# A nanobody interface on an Enterococcus PTS EIIB protein

The target was a PTS EIIB type-3 domain-containing protein from Enterococcus, possibly a single domain of it. Its site combined helical surfaces with neighbouring loops, offering hydrophobic side chains among polar and charged ones.

Target sequence: MEKVVFIDRSTLAGSLIKIFARNIQLLSEDQISVTVVTPERLANYRFAQEKLVLVDPLLSLTDPMIKQAIPPRIKRLSFPVNHYSGMNTEAILELIQQA

Starting nanobody: EVQLVESGGGLVKPGGSLRLSCAASGFTISDAVMAWFRQAPGKEREFVSAIDEGGSTYYADSVKGRFTISRDNAKNSLYLQMNSLRAEDTAVYYCAAAIYSSGSKLVRFRTVWGQGTLVTVSS

Folding the sequences together gives this model.
């Protein structure tokens, strides 16, 4: 089982990032576990063996809050805007698998 | 054939209300994640709201508390009640479906889009 973190700009219980997280776990038949974290909670999030961090396209990978909170050993990418705005779960799954 | 047809767009003054409808055919809406997206001129398409197979609802921060998503399984239709409309809500609104095909090797999630309905909020 591979572990991935999604950084979600929204603090709401339901957001598009959370829909992606749900759909990735379903599409991967639970072979990928997704944890959704807001930027505010990221400072206290303990990274372990996560393969990848995918960041909300409206956030910046160079934002100190995000950059400083993710250990350098963990790969980070932004959600591609076209797949995010197209609700394209299969494209995001492929991105995760190739990371 | 899977189709989504939006209706209910129009011109409304700020503070007003509109109700959008999306008639679905070719699949059962309670088997899909149903969503509304919108695209204003010159901007990226953005998420508005969704309702999943189990009935849980999802909202963009910008619309939470003003917009309400719902569905009518008997009519196979999705709705968006839009209240307290603002000029920044002006956009083409799209109905979308993420259809999960369990056991299909070719397509496991398929996203289908409607043609859109225009909402203009202007005084």
């Amino acid at each position: 089982m591979e572990k991935v973190v999604f950084i979600d700009r929204s603090t709401l219980a339901g957001s598009l990032i959370k829909i992606f997280a749900r759909n990735i776990q379903l599409l991967s038949e639970d072979q990928i576990s997704v944890t959704v974290v807001t930027p505010e909670r990221l400072a206290n999030y303990r990274f372990a063996q996560e393969k990848l961090v995918l960041v909300d396209p409206l956030l910046s990978l160079t934002d100190p809050m995000i950059k400083q909170a993710i250990p350098p050993r963990i790969k980070r990418l932004s959600f591609p805007v076209n797949h995010y705005s197209g609700m394209n779960t299969e494209a995001i799954l492929e991105l995760i698998q190739q990371a | 054939e899977v189709q989504l047809v939006e209706s209910g767009g129009g011109l409304v003054k700020p503070g007003g209300s509109l109700r959008l409808s999306c008639a679905a055919s070719g699949f059962t809406i309670s088997d899909a994640v149903m969503a509304w997206f919108r695209q204003a001129p010159g901007k990226e398409r953005e998420f508005v709201s969704a309702i999943d197979e189990g009935g849980s609802t999802y909202y963009a921060d910008s619309v939470k508390g003003r917009f309400t998503i719902s569905r009518d399984n008997a009519k196979n239709s999705l709705y968006l009640q839009m209240n307290s409309l603002r000029a920044e809500d002006t956009a083409v609104y799209y109905c979308a479906a993420a259809i999960y095909s369990s056991g299909s090797k070719l397509v496991r999630f398929r996203t289908v889009w409607g043609q859109g309905t225009l909402v203009t909020v202007s005084s």

All structures and binding outcomes here were computed, and none was measured. Numbering runs sequentially along each chain rather than by an antibody scheme. Each round made one substitution in the parent, the best design up to that point, and only improvements were carried forward.

## The CDR3 contacts

Round 1 made F109W in CDR3, and predicted binding was greatly reduced. Phe109 had rested against the target's Asn23, Leu26, Leu27 and Thr89, with a backbone hydrogen bond to Glu90. The variant could not be placed reliably, which suggested that this niche suited a phenyl ring but lacked room for an indole.

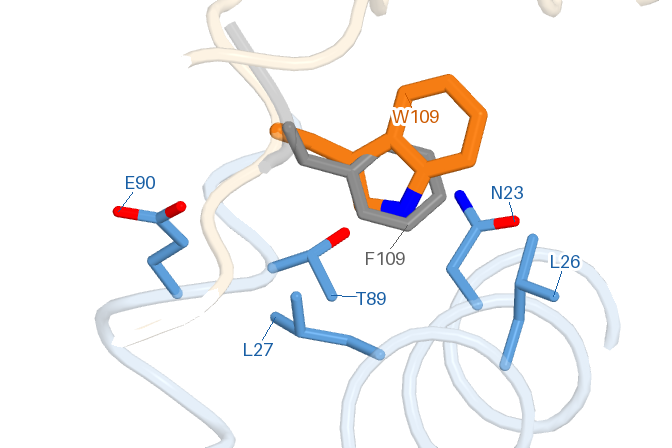
F109W overlaid on the parent's pose near target Asn23, Leu26, Leu27, Thr89 and Glu90, with the old side chain gray, the new one orange and target residues blue. Dashes in these pictures mark polar contacts in a single prediction; some don't hold up in repeat predictions, and the text doesn't count them.

In round 2, A98D gave a far poorer predicted binder. Ala98 had only grazed the target's Met87, and with aspartate no dependable complex emerged. A short, charged side chain may have lost its water beside the methionine without gaining partners in return.

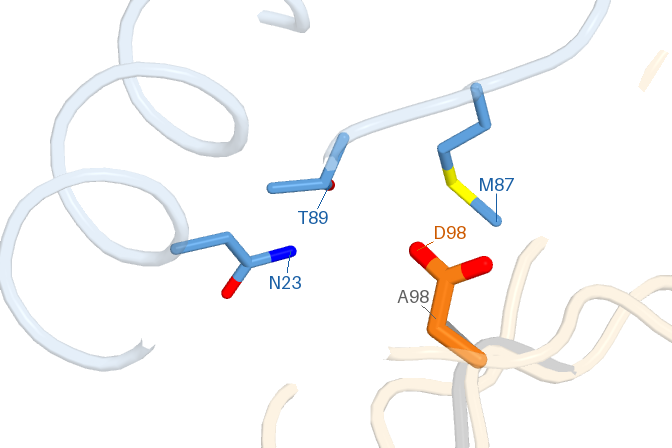
A98D overlaid on the parent's pose, with target Asn23, Met87 and Thr89.

R108G, in round 3, underperformed badly in silico. Arg108 had lain against the target's Leu27 and made a backbone hydrogen bond to Glu90. Glycine removed the side chain and probably loosened the loop next to the binder's Phe109, which could explain why no clear binding mode was found.

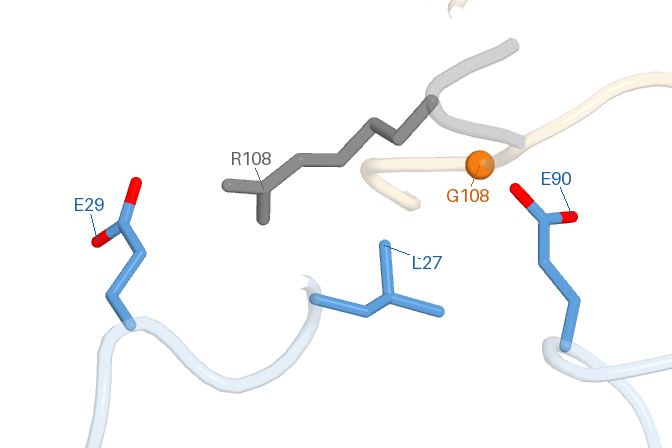
R108G overlaid on the parent's pose, with target Leu27, Glu29 and Glu90.

Round 4 tried T111L, which sharply reduced predicted binding. Thr111 had hydrogen-bonded to the backbone of the target's Met87, whereas the variant's placement was uncertain. Leucine has no hydroxyl and takes more room, and either difference could have mattered.

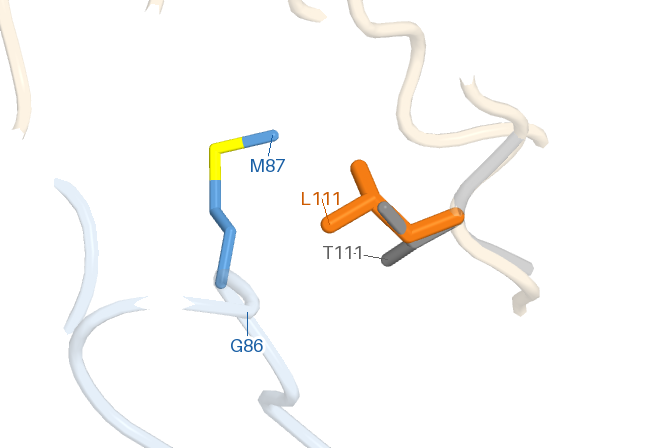
T111L overlaid on the parent's pose, with target Gly86 and Met87.

## Around the target's Gly14 and Met87

Round 5 introduced Y58W in CDR2, producing a much poorer predicted binder. Tyr58 had covered the target's Gly14, Ser15 and Ile19, where a loop met a helix. Tryptophan yielded no trustworthy complex, perhaps because its wider ring fitted that surface badly.

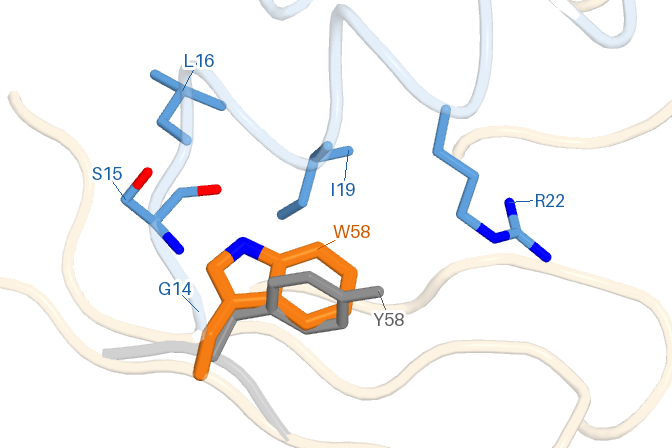
Y58W overlaid on the parent's pose, with target Gly14, Ser15, Leu16 and Ile19.

With Y58H in round 6, predicted binding was again greatly reduced. No reliable arrangement replaced the tyrosine's packing. Histidine is smaller and more polar, so an aromatic ring alone appeared insufficient.

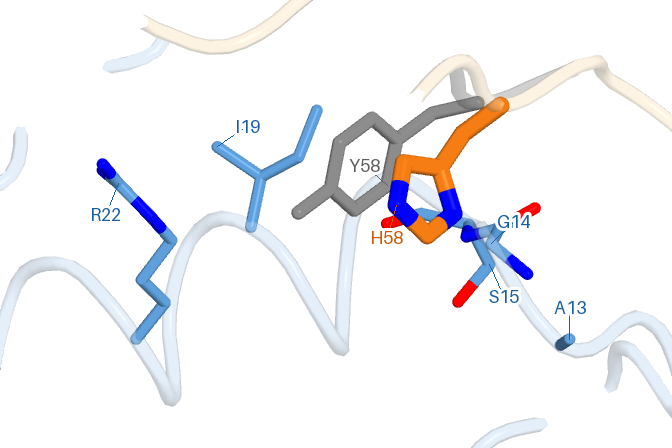
Y58H overlaid on the parent's pose, with target Gly14, Ser15 and Ile19.

Round 7 made A98Q in CDR3, and predicted binding improved. Where alanine had scarcely reached the target, Gln98 hydrogen-bonded to Asn23, Thr89 and the backbone of Met87, and also packed against that methionine. Its longer, neutral side chain can both donate and accept hydrogen bonds, plausibly explaining the contrast with aspartate. Elsewhere, the binder's Ala35 lost its packing with target Met87, and its Asp52 lost a salt bridge to target Arg22. This variant became the parent.

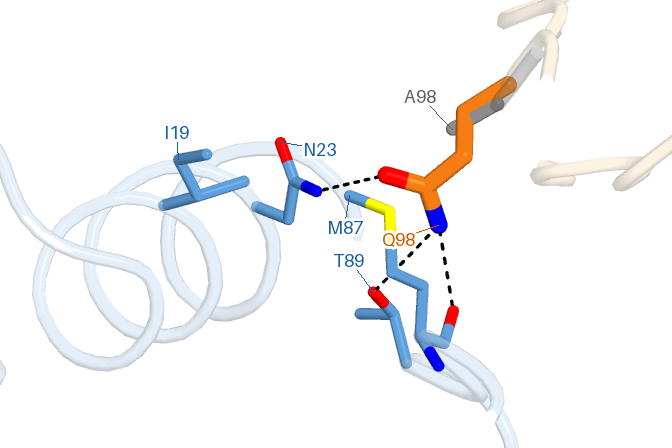
A98Q with target Ile19, Asn23, Met87 and Thr89.

## CDR2 and CDR3 across the helical face

D52Q, in CDR2, underperformed by a wide margin in silico in round 8. In this parent Asp52 had only brushed the target's Arg22, yet the variant had no convincing bound position. The contacts did not explain so large a loss, although attraction between the charges may still have counted.

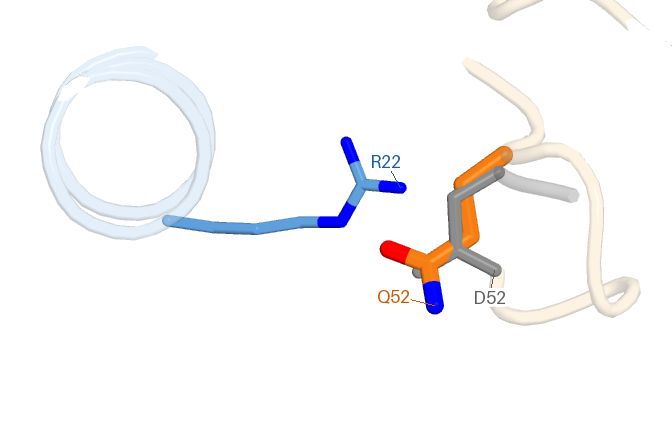
D52Q with target Arg22.

Round 9 tested Y100W in CDR3 and left predicted binding essentially unchanged. Tyr100 had made marginal contact with the target's Leu26, while Trp100 settled against Leu27, and the salt bridge from binder Asp52 to target Arg22 returned. The position seemed to tolerate a larger ring without benefit, and tyrosine stayed.

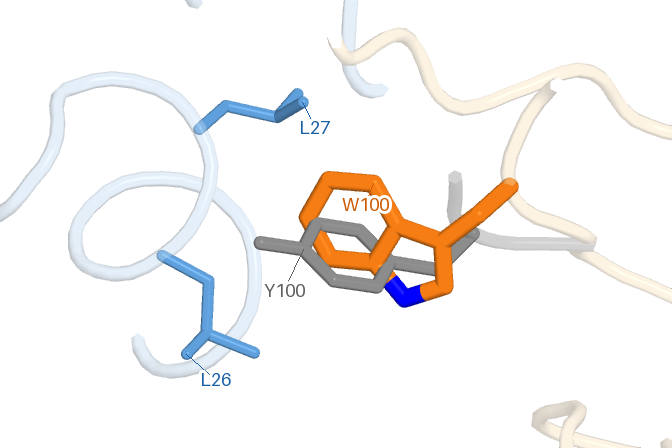
Y100W with target Leu26 and Leu27.

In round 10, Y58N made a far poorer predicted binder. Asn58 still touched the target's Gly14 and Ile19, and exchanged packing against Ser15 for a hydrogen bond to its backbone. That bond apparently could not replace the broad face of the tyrosine ring.

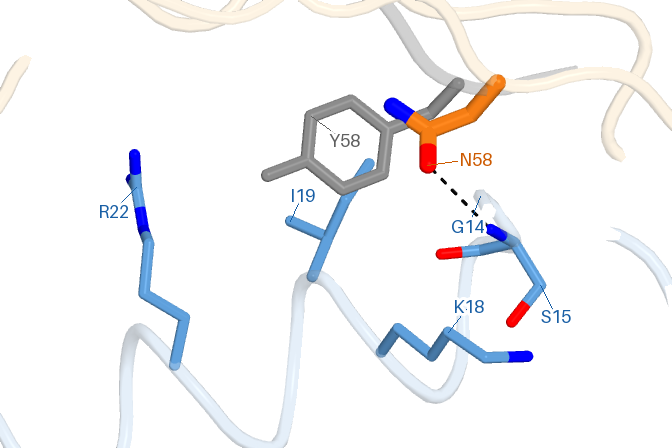
Y58N with target Gly14, Ser15 and Ile19.

Y58K followed in round 11 and greatly reduced predicted binding. Tyrosine's contacts with the target's Gly14, Ser15 and Ile19 gave way to an ill-defined complex. A flexible, charged chain was probably a poor substitute for a flat ring, especially near the target's positive Lys18 and Arg22.

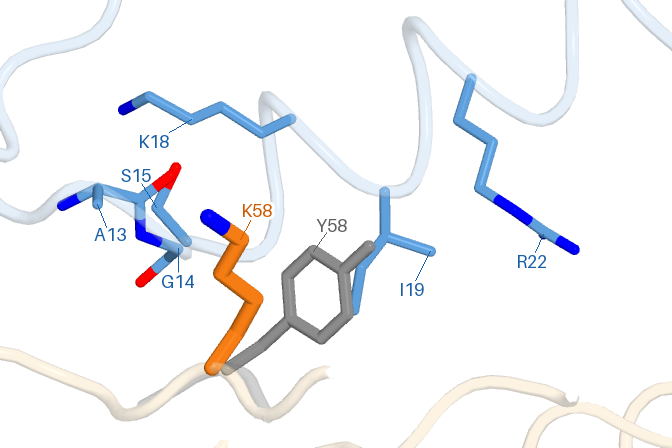
Y58K overlaid on the parent's pose, with target Gly14, Ser15, Lys18, Ile19 and Arg22.

Round 12 reversed a CDR3 charge with R108E, which underperformed in silico. In this parent, Arg108 had packed against the target's Glu90 and formed a salt bridge with it. Glu108 instead brought two negative charges close together, making repulsion a likely cause.

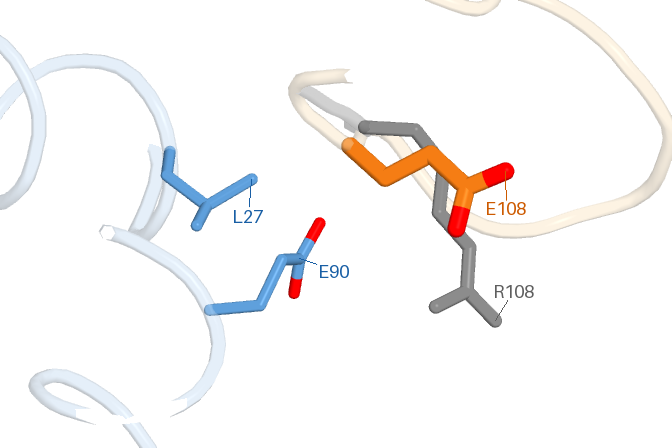
R108E with target Leu27 and Glu90.

Next door, V107P gave a better predicted binder in round 13. Val107 had only skimmed the target's Leu27, Glu29 and Glu90, whereas Pro107 sat against Glu29. Proline restricts the backbone and may have held CDR3 in a suitable shape. The salt bridge between binder Arg108 and target Glu90 disappeared, so that pairing seemed dispensable. The new parent carried A98Q and V107P.

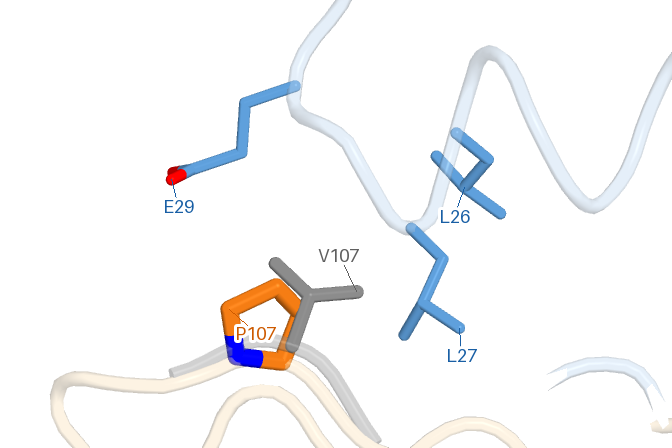
V107P with target Leu26, Leu27 and Glu29.

Round 14 tried Y58Q, and predicted binding was sharply reduced. Gln58 kept contact with the target's Gly14 and Ile19 but not Ser15, and binder Pro107 came away from target Glu29. Like the other replacements here, glutamine seemed unable to match tyrosine's combination of size and flatness.

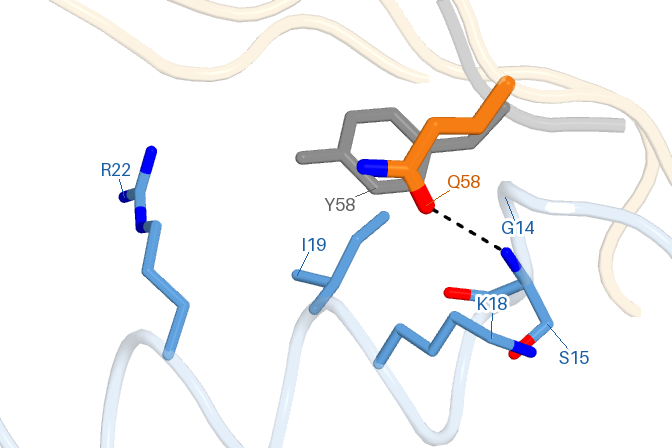
Y58Q with target Gly14, Ser15 and Ile19.

E53A, in CDR2, produced a poorer predicted binder in round 15. Glu53 had formed a salt bridge with the target's Arg22, while alanine made no lasting contact. CDR3 also shifted: Pro107 moved from target Glu29 to Glu90, and binder Arg108 gained packing with Leu27 and a backbone hydrogen bond to Glu90. Those gains apparently did not offset the missing charge pair.

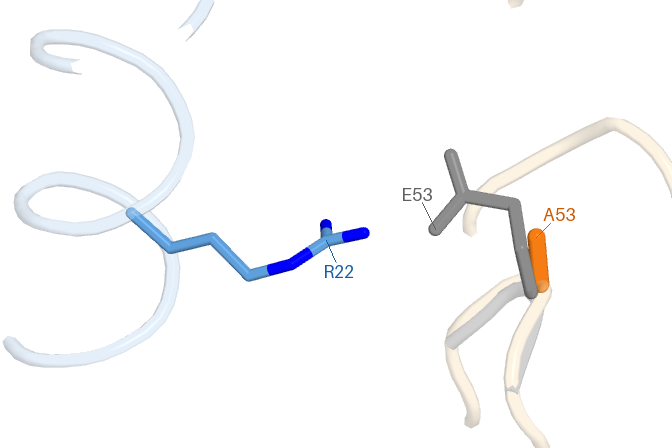
E53A with target Arg22.

In round 16, Q98D underperformed severely in silico. Gln98 had linked the target's Asn23, Thr89 and Met87, and the variant could not be positioned with any certainty. Aspartate is shorter and its carboxylate cannot donate hydrogen bonds, which probably contributed both here and in round 2.

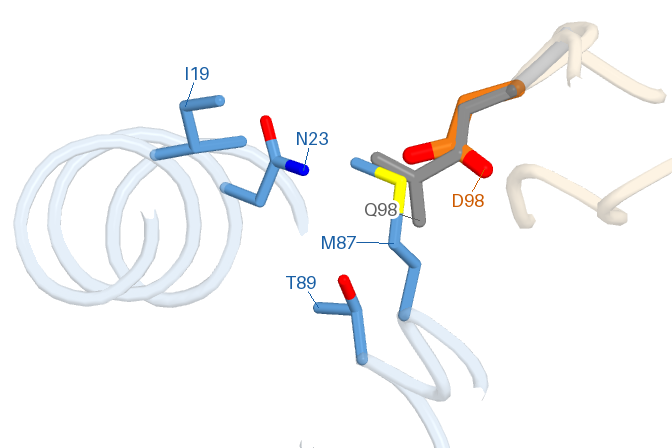
Q98D overlaid on the parent's pose, with target Ile19, Asn23, Met87 and Thr89.

## CDR1 beside the target's Ile19 and Met87

Round 17 introduced V33L in CDR1, which outperformed the parent in silico. Val33 had been just within reach of the target's Arg22 and Met87, while Leu33 packed against Ile19. The extra carbon likely extended the hydrophobic cover that the binder's Phe47 and Tyr58 already gave that isoleucine. Although binder Gln98 lost its hydrogen bond to target Thr89, V33L joined the parent.

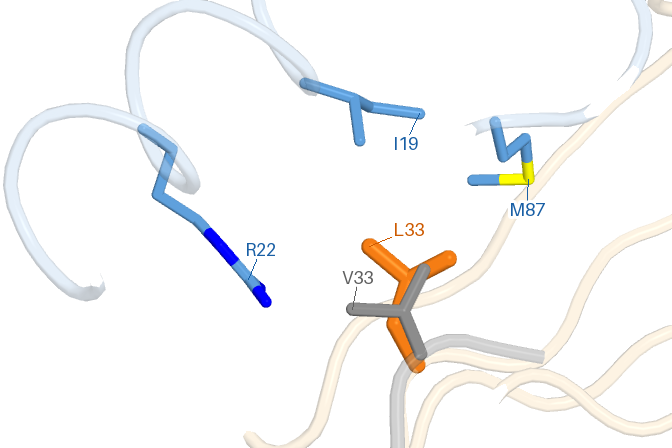
V33L with target Ile19, Arg22 and Met87.

With L33Q in round 18, predicted binding was greatly reduced. Gln33 gave up packing against the target's Ile19 for a hydrogen bond to Asn23. Meanwhile, binder Gln98 lost its bonds to target Asn23 and the Met87 backbone, though binder Arg108 regained its salt bridge with Glu90. The new amide may have competed with Gln98 as well as removing a hydrophobic contact.

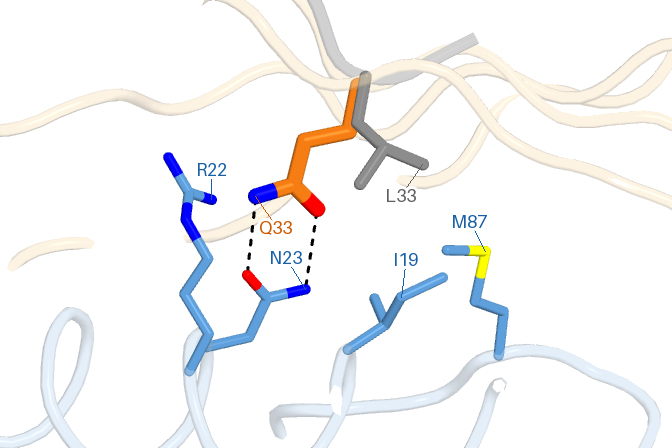
L33Q with target Ile19, Arg22, Asn23 and Met87.

Round 19 made A35M, giving a poorer predicted binder. Ala35 had hardly met the target's Met87, and Met35 did pack against it. However, the binder's Leu33, Phe37 and Tyr58 lost their contacts with target Ile19, Ser85 and Ser15, respectively. The longer side chain probably made its own contact by disturbing the surrounding fit.

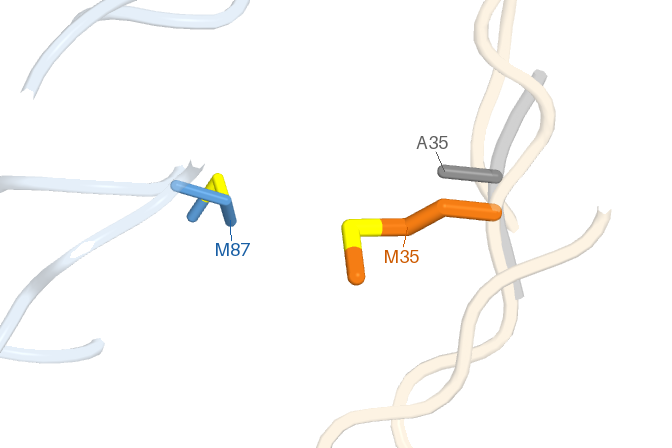
A35M with target Met87.

## The whole interface

The best design carried V33L, A98Q and V107P. It was a far better predicted binder than the starting nanobody, and its interface was modelled with confidence.

Final nanobody: EVQLVESGGGLVKPGGSLRLSCAASGFTISDALMAWFRQAPGKEREFVSAIDEGGSTYYADSVKGRFTISRDNAKNSLYLQMNSLRAEDTAVYYCAAQIYSSGSKLPRFRTVWGQGTLVTVSS

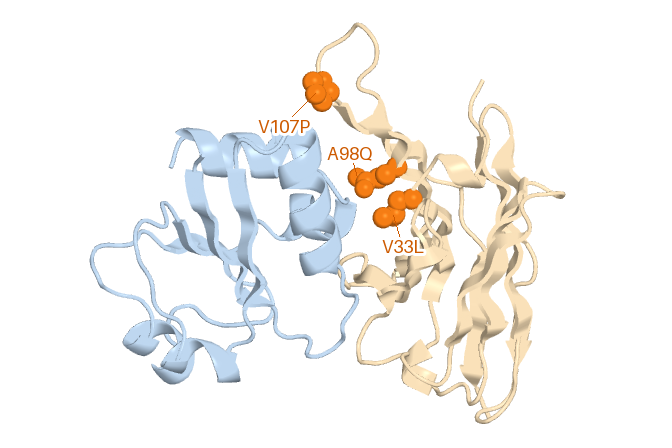
The final complex, with the target pale blue, the binder pale orange and the side chains from V33L, A98Q and V107P as orange spheres.

The predictions favored closely sized hydrophobic side chains over the target's helical face: Leu33 against Ile19, Tyr58 across Gly14, Ser15 and Ile19, and Phe109 among Asn23, Leu26, Leu27 and Thr89. They also favored a neutral glutamine at binder position 98, bonding to target Asn23 and the Met87 backbone, and proline at 107, which ended up against target Leu27 and Glu29. Acidic residues were preferred at binder positions 52 and 53, near target Arg22, while position 100 accepted either tyrosine or tryptophan.

The framework supplied further contacts that no round tested. Its Phe37 and Phe47 shared the target's Leu16, Asp61 and Lys64 met Leu12, and Glu44 and Trp113 lay against Val81 and Gly86, respectively.

On the binder, the predictions disfavored extra bulk at 35 and 109, leucine in place of Thr111, aspartate at 98, glycine or glutamate in place of Arg108, glutamine at 33, and every replacement tried for Tyr58. They did not reward a new hydrogen bond or contact when it came at the cost of established hydrophobic packing.